# Mutating a minibinder against 2'-deoxynucleoside 5'-phosphate N-hydrolase 1

The target was 2'-deoxynucleoside 5'-phosphate N-hydrolase 1 from candidate phyla bacteria.

Target sequence, possibly a single domain: MKIYISHSTHADYENNLYQVLRNSELNNKYEIFLPHEQSVAPVSSKDYIKQCDLVVAEVSYPATGQGIELGWANVFETPIVCVFKKGAKTARSLQIVSTDFIEYESGADLVQKLAAYLSSYK

Starting binder sequence: SKKILKKVLKLAKKILKRASKREKISSEDFKELIEALKKAAKEEDDEDAADAFEDQASFLTFFAIADIYTDKAFDSLSELLDLVIEDVEELLSQ

Co-folded model of the target and the binder:
């Protein structure tokens, strides 16, 4: 199962998202694509999203570039699950591209809730 | 200002009408609405409204670039334009 991780560049995604996912059990169970890892070849997000089975969108920090990625996922009909920090104000346009929203309180909580969601995913 | 909000409303309704008929939208029409939304965001004192306008402009930029006219794309564009119209009409009613 190939998973594309969509997120804003406004937050500390290296520590709060990338390391959390890479150090978790999810890293061993799923093929997780992190678009801003330094080891990733420069390929457009459109091409990666088209090849993925799911987009996990971290939407706590609304940003213009993420909207373009989610637009591609939407028209390719690649499923999108949105994850957001408790208390975050999320963009209203997200309702256009997803019905699945997961609130999390910590990195550990994010991993636990994503694991449960993905284990029931079919 | 109410002037830019009325411009956004007019442009959004024009594009929504074409999208509902499954008709192609010109690059110029997308650019005009995107520019109007960005100007509305800059002129808006309410940070939440300004953020919404920037978000809507970003999502419209996707449609302008992608040049995709599947049923999914038309439906999603129509939903986005409904949100634009709703937000603008709420602000104009204040």
């Amino acid at each position: 199962m190939k998973i594309y991780i969509s997120h804003s560049t406004h937050a500390d995604y290296e520590n709060n998202l990338y390391q959390v996912l890479r150090n978790s059990e999810l890293n061993n169970k799923y093929e997780i694509f992190l678009p801003h890892e330094q080891s990733v070849a420069p390929v457009s997000s459109k091409d990666y999203i088209k090849q993925c089975d799911l987009v996990v969108a971290e939407v706590s920090y609304p940003a213009t570039g993420q909207g373009i990625e989610l637009g591609w996922a939407n028209v390719f009909e690649t499923p999108i699950v949105c994850v957001f920090k408790k208390g975050a104000k999320t963009a209203r346009s997200l309702q256009i591209v997803s019905t699945d929203f997961i609130e999390y309180e910590s990195g550990a909580d994010l991993v636990q809730k994503l694991a449960a969601y993905l284990s029931s995913y079919k | 200002s109410k002037k830019i909000l009325k411009k956004v409303l007019k442009l959004a309704k024009k594009i929504l009408k074409r999208a509902s008929k499954r008709e192609k939208i010109s690059s110029e029409d997308f650019k005009e609405l995107i520019e109007a939304l960005k100007k509305a965001a800059k002129e808006e004192d309410d940070e939440d409204a300004a953020d919404a306008f920037e978000d809507q402009a970003s999502f419209l930029t996707f449609f302008a670039i992608a040049d995709i006219y599947t049923d999914k794309a038309f439906d999603s564009l129509s939903e986005l334009l409904d949100l634009v119209i709703e937000d603008v009409e709420e602000l104009l009613s204040q």

All structures and binding effects described here were computed, and none was measured.

## Step 1: Asp51Ile + Ala52Asp

Asp51Ile + Ala52Asp brought a predicted gain in binding over the starting design. Neither position, both in the binder's third helix, had held a steady target contact. Ile51 now packed against the target's Pro62, Lys89 and Ala91, while Asp52 hydrogen-bonded to the backbone of its Arg92. The binder's Phe59 also shifted from target Ile96 toward Gly67 and Leu70. Added nonpolar and polar contacts plausibly helped, though their shares could not be separated. This variant became the reference, the design on which further mutations were made.

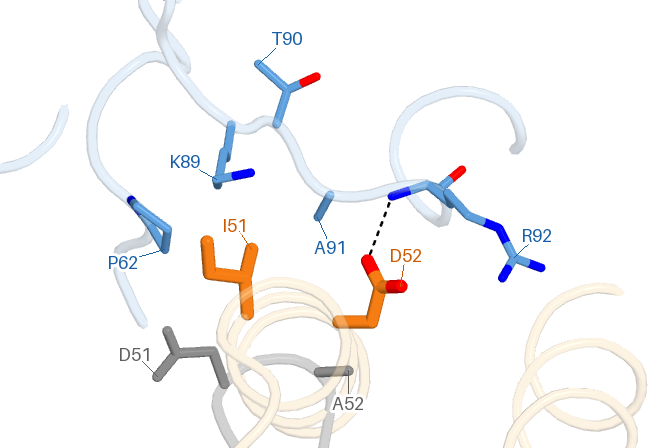
Asp51Ile + Ala52Asp beside target Pro62 and Lys89 to Arg92, with old side chains gray, new ones orange and target residues blue. In every panel, a dashed line is a polar contact in that particular model; only those that persist from model to model count as bonds in the text.

## Step 2: Ser58Asp

For Ser58Asp, predicted binding was about level with the reference. In the third helix, Ser58 had hydrogen-bonded to the target backbone at Ala63, Thr64 and Gly67. Aspartate bonded instead at Gly65, Gln66 and Gly67. Backbone amides are natural partners for a carboxylate, but one polar arrangement apparently just replaced another. Serine stayed.

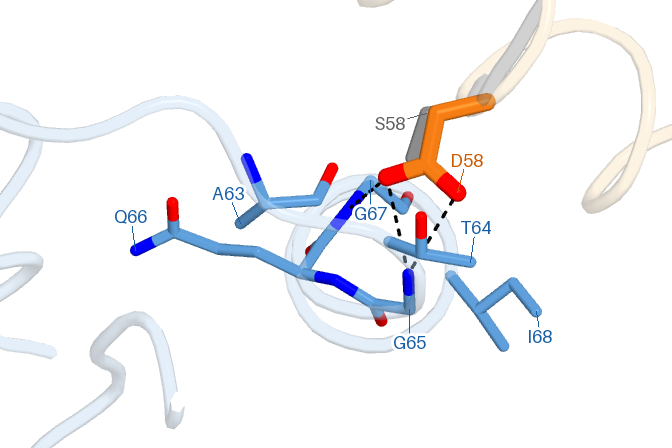
Ser58Asp beside target residues Ala63 to Ile68.

## Step 3: Gln56Asp + Ser58Asp

Built from the reference, the Gln56Asp + Ser58Asp variant was modelled as neither a stronger nor a weaker binder. Position 56 only grazed the target's Ser93 with either side chain, so its new charge had little to act on. Asp58 again bonded to the target backbone from Gly65 to Gly67. Neither mutation was kept.

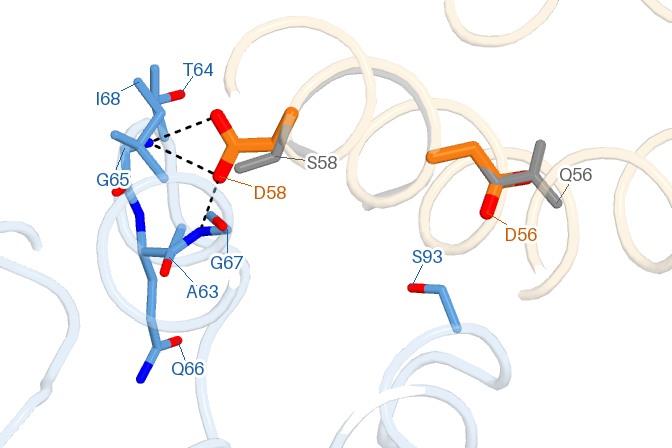
Gln56Asp + Ser58Asp with target Ala63 to Ile68 and Ser93.

## Step 4: Leu9Lys + Ser58Asp

With Leu9Lys + Ser58Asp, engagement of the target was expected to be preserved. Position 9, in the binder's first helix, made no lasting target contact as leucine or lysine, which probably explained why so different a side chain was tolerated. Asp58 bonded to the backbone of target Gly65 and Gly67. The reference stood.

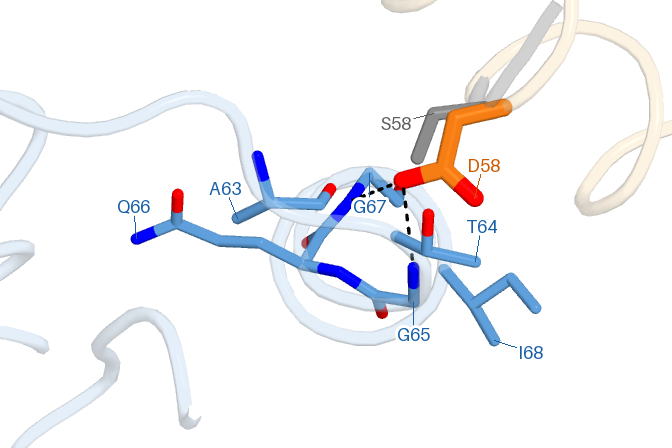
Ser58Asp against the target segment from Ala63 to Ile68.

## Step 5: Asp48Gly + Phe62Thr

After Asp48Gly + Phe62Thr, the binder was predicted to bind far more loosely. In the third helix, Asp48 had formed a salt bridge with the target's Lys89, and Phe62 had rested on its Ile68, Gly71, Trp72 and Val75. The variant could not be placed reliably on the target, so its contacts were unknown. Losing the charge pair, the aromatic ring or both could have been responsible. It was discarded.

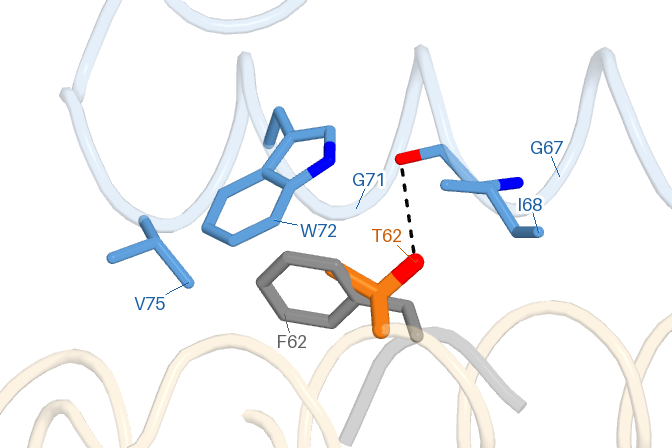
Phe62Thr with target Gly67, Ile68, Gly71, Trp72 and Val75.

## Step 6: Phe62Thr + Ile65Ala

Phe62Thr + Ile65Ala produced a large loss in predicted binding. Thr62 still touched the target's Ile68, Gly71 and Trp72 but no longer reached Val75. Position 65 went from brushing target Ile68 to contacting Trp72. A target glycine leaves room for a broad ring to lie against its helix, and small, polar threonine probably covered that surface poorly. Ala65 may have added to the cost, and both mutations were dropped.

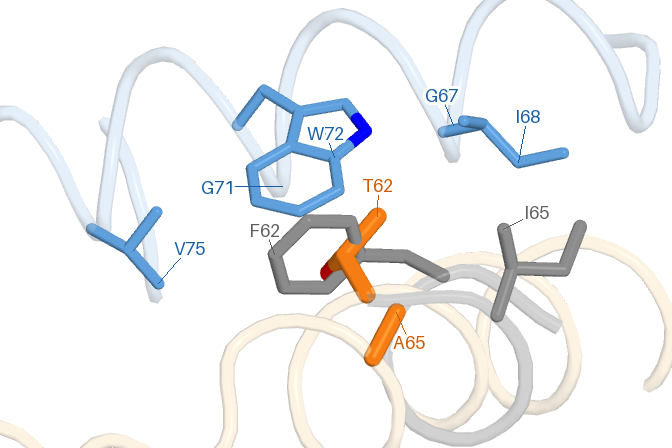
Phe62Thr + Ile65Ala near target Ile68, Gly71, Trp72 and Val75.

## Step 7: Asp55Gly

For Asp55Gly, predicted binding went up. Asp55, in the third helix, had packed on the target's Ala91 and hydrogen-bonded to its Ser93, whereas glycine only skimmed them. The contacts therefore did not explain the gain. One possibility was that crowding a charged group against this surface, and stripping away its water, had cost more than the bond returned. The variant became the reference.

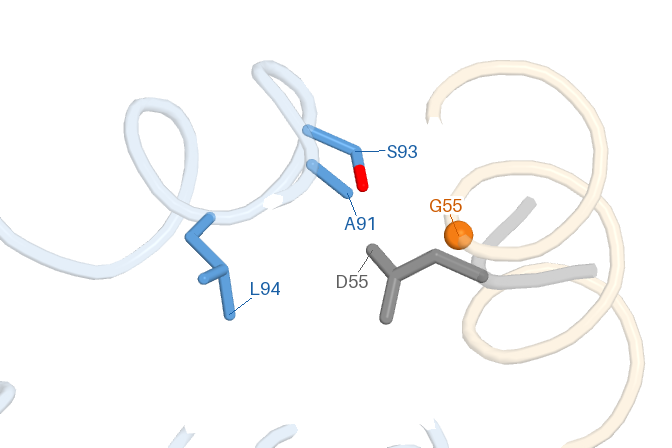
Asp55Gly beside target Ala91, Ser93 and Leu94.

## Step 8: Phe62Tyr + Glu79Tyr

Made from the new reference, Phe62Tyr + Glu79Tyr was modelled as a much weaker binder. Phe62 had covered the nonpolar patch around the target's Trp72, and Glu79, in the fourth helix, had lain against its Ile96. No trustworthy arrangement of the complex emerged. A hydroxyl at 62 may have suited the patch poorly, or a ring at 79 may have been too bulky. Neither was retained.

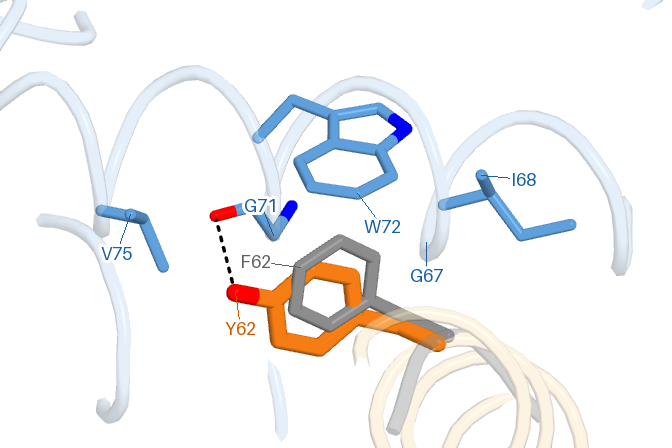
Phe62Tyr with target Gly67, Ile68, Gly71, Trp72 and Val75.

## Step 9: Glu86Asp + Asp87Asn

When the binder took on Glu86Asp + Asp87Asn, its predicted engagement was essentially maintained. In the fourth helix, position 86 had no steady target partner in either the reference or the variant. Asn87 replaced the salt bridge from Asp87 to the target's Arg92 with a hydrogen bond, suggesting that a neutral polar partner sufficed there. The reference was unchanged.

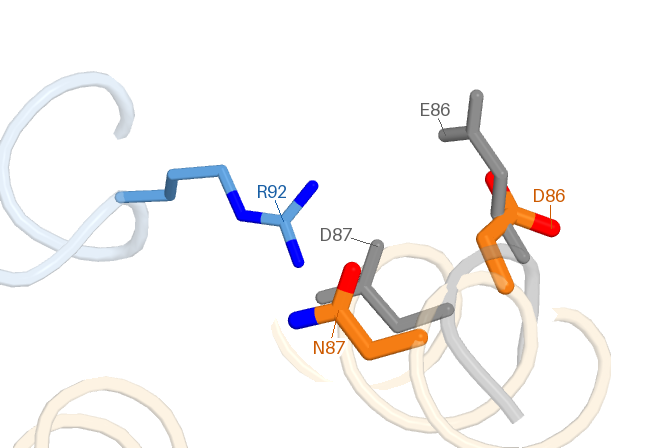
Glu86Asp + Asp87Asn near target Arg92.

## Step 10: Lys72Ser

After Lys72Ser, the binder was expected to bind more loosely. Lys72 had extended from the fourth helix to lie against the target's Asn74 and Glu77, while serine held neither. A salt bridge appeared between binder Glu86 and target Arg92 but did not compensate. Lysine's reach, and perhaps its positive charge near Glu77, seemed to matter. Lysine stayed.

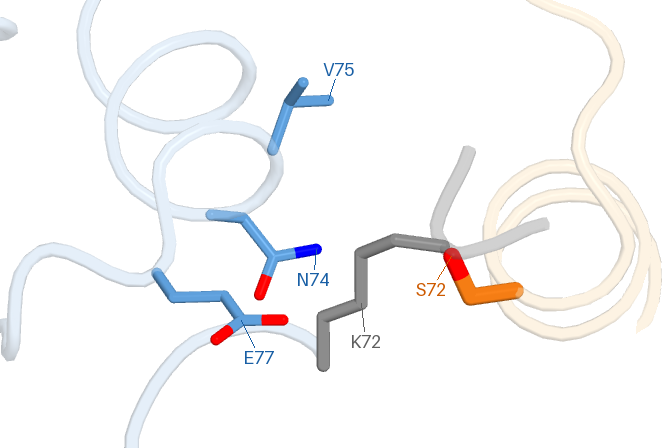
Lys72Ser beside target Asn74, Val75 and Glu77.

## Step 11: Phe59Val

Phe59Val caused a large drop in predicted binding. From the third helix, Phe59 had reached the target's Gly67, Leu70, Ser93, Leu94 and Val97, whereas valine made only glancing contact with Ser93. New contacts from binder Gly55, Thr61 and Ile65 did not rescue it. Valine was perhaps too short, and its branching next to the backbone is also unfavorable in helices. The mutation was rejected.

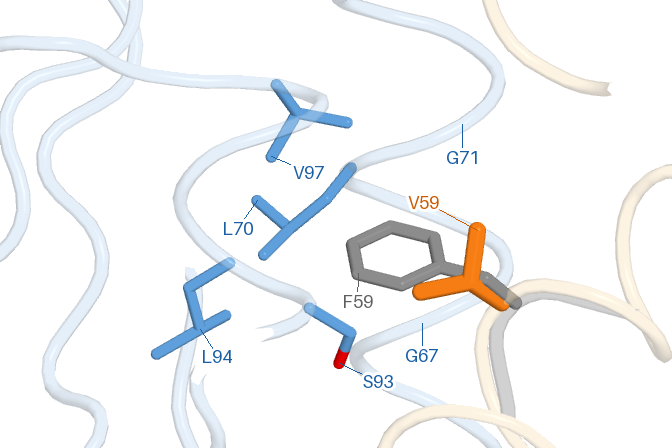
Phe59Val with target Gly67, Leu70, Ser93, Leu94 and Val97.

## Step 12: Asp52Glu

For Asp52Glu, predicted binding was flat. The longer side chain kept the hydrogen bond to the backbone of the target's Arg92, and added packing on Ala91 and bonding to Ser93. The extra contacts brought no evident benefit, possibly because a more flexible chain costs more to hold still. Aspartate was retained.

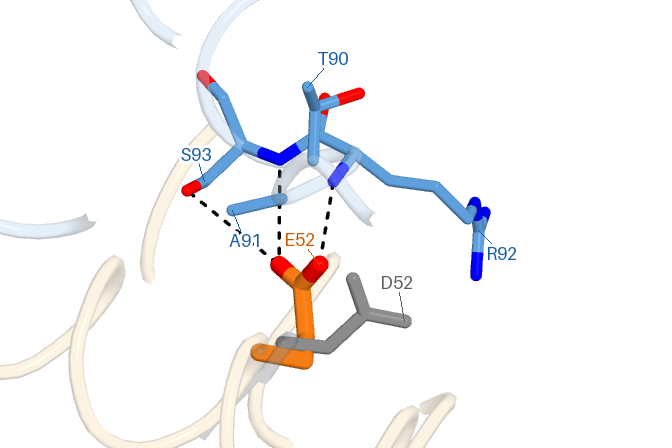
Asp52Glu beside target residues Thr90 to Ser93.

## Step 13: Phe59Leu + Ser76Thr

The Phe59Leu + Ser76Thr variant was modelled as a stronger binder than the reference, which it replaced. Leu59 packed on the target's Ser93 but gave up the ring's other contacts. In the fourth helix, Thr76 kept serine's hydrogen bond to target Asn74 and added packing against it, as its extra methyl group would allow. The binder's Gly55 backbone bonded to target Ser93, and its Thr61 and Ile65 met target Ile68.

Those changes at 55, 61 and 65 had also accompanied Val59, so they could not alone explain the gain. Leucine's greater length and better fit to a helix may have mattered, as may Thr76, but neither mutation was tested alone.

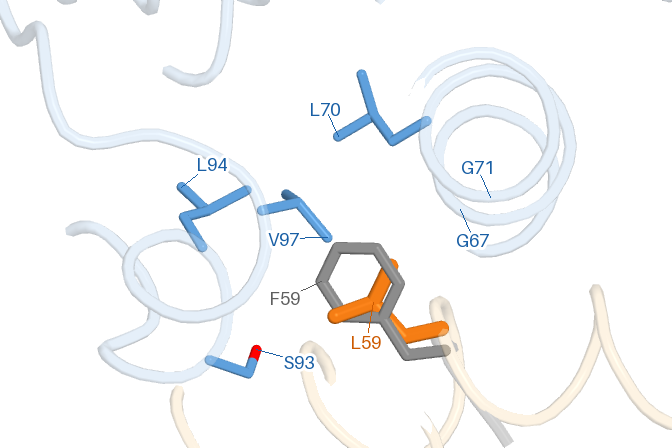
Phe59Leu with target Gly67, Leu70, Ser93, Leu94 and Val97.

## Step 14: Ser58Asp + Leu83Phe

With Ser58Asp + Leu83Phe, the binder was expected to engage the target about as well as the new reference did. Phe83, in the fourth helix, lay on the target's Arg92, Ser93 and Ile96 just as leucine had, so the larger side chain found no new partner. Asp58 again bonded to the backbone of target Gly65 and Gly67. Neither was carried forward.

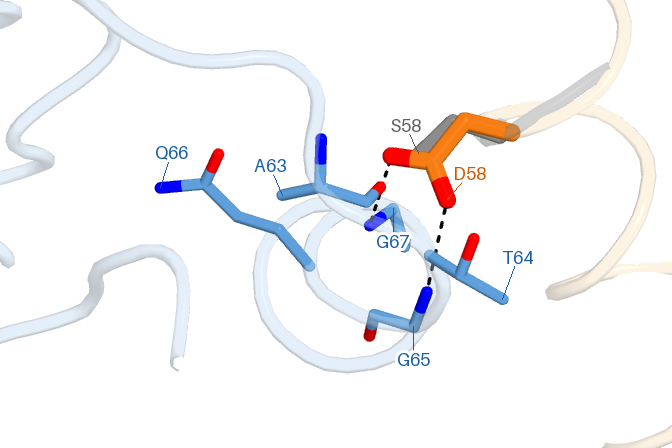
Ser58Asp beside target residues Ala63 to Gly67.

## Step 15: Ile51Phe + Gly55Asp

After Ile51Phe + Gly55Asp, the binder was predicted to bind much more loosely. Phe51 kept isoleucine's contacts with target Lys89, Thr90 and Ala91 and added Pro62. Asp55 packed on target Ala91 and bonded to Ser93. However, binder Asp52 and Ser58 lost their backbone bonds to target Arg92 and Gly67, respectively, and binder Glu47 left target Lys89. The added bulk may have displaced the third helix. That would fit the earlier benefit of Gly55, although Phe51 could have shared the blame. Both were discarded.

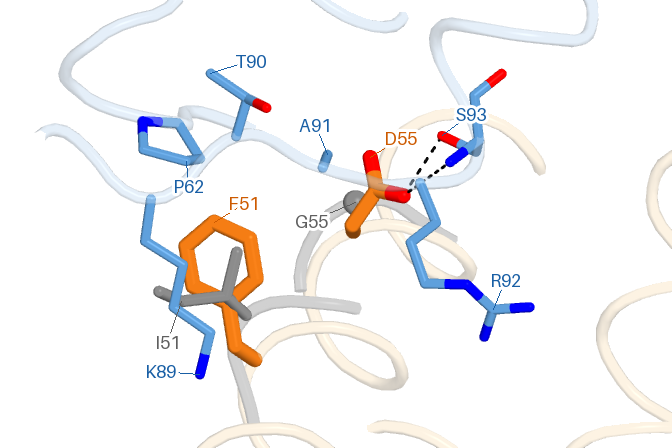
Ile51Phe + Gly55Asp with target Pro62 and Lys89 to Ser93.

## Step 16: Ser58Asp + Glu79Gln

Ser58Asp + Glu79Gln made no appreciable difference to predicted binding. Asp58 again traded serine's bonds to target Ala63 and Thr64 for one to Gly65, while keeping Gly67. Gln79 lay more loosely against target Ile96 than glutamate had, suggesting that neither this contact nor the charge was critical. The reference stayed.

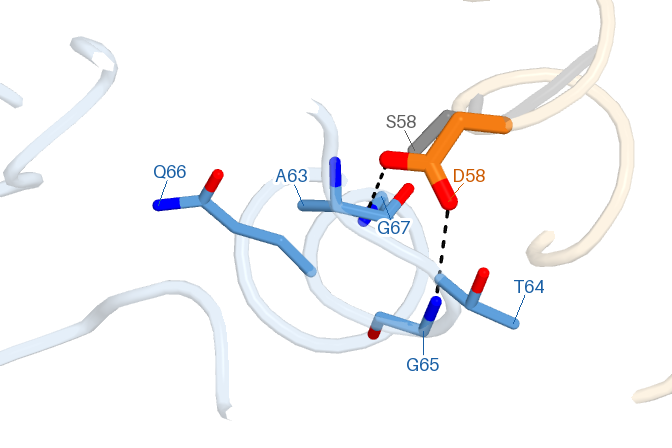
Ser58Asp against the target segment from Ala63 to Gly67.

## The final design

The best design was the reference from step 13, carrying Asp51Ile + Ala52Asp + Asp55Gly + Phe59Leu + Ser76Thr. It was predicted to bind far better than the starting design, with a confidently modelled interface.

Final binder sequence: SKKILKKVLKLAKKILKRASKREKISSEDFKELIEALKKAAKEEDDEDAAIDFEGQASLLTFFAIADIYTDKAFDTLSELLDLVIEDVEELLSQ

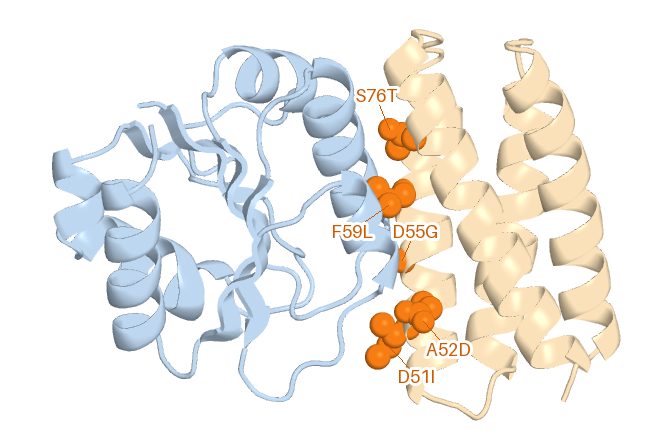
The whole final complex, with the target pale blue, the binder pale orange and side chains that differ from the start as orange spheres.

## What this target wanted from a binder

The binder's third and fourth helices carried the modelled interface. The predictions favored phenylalanine at binder position 62, covering the target's Ile68, Gly71, Trp72 and Val75. Every variant that replaced it fared far worse, though each also carried another mutation. At 59, phenylalanine or leucine was compatible with good predicted binding, with leucine tested only alongside Thr76.

Along the target's Lys89 to Ser93 stretch, the predictions favored nonpolar Ile51 paired with an acidic residue at 52, and glycine at 55. Binder Asp48 supplied a salt bridge to target Lys89, although its value was never isolated. At 58, serine or aspartate served as a small polar partner for the target backbone.

In the fourth helix, the favored design placed long, basic Lys72 against target Asn74 and Glu77, and the hydroxyl of Thr76 against Asn74. Leucine or phenylalanine at 83 could cover target Ile96, and aspartate or asparagine at 87 could meet target Arg92.

The predictions argued against valine at 59, serine at 72, threonine or tyrosine at 62 in the combinations tried, and enlarging 51 and 55 together. Additional contacts alone did not guarantee stronger predicted binding.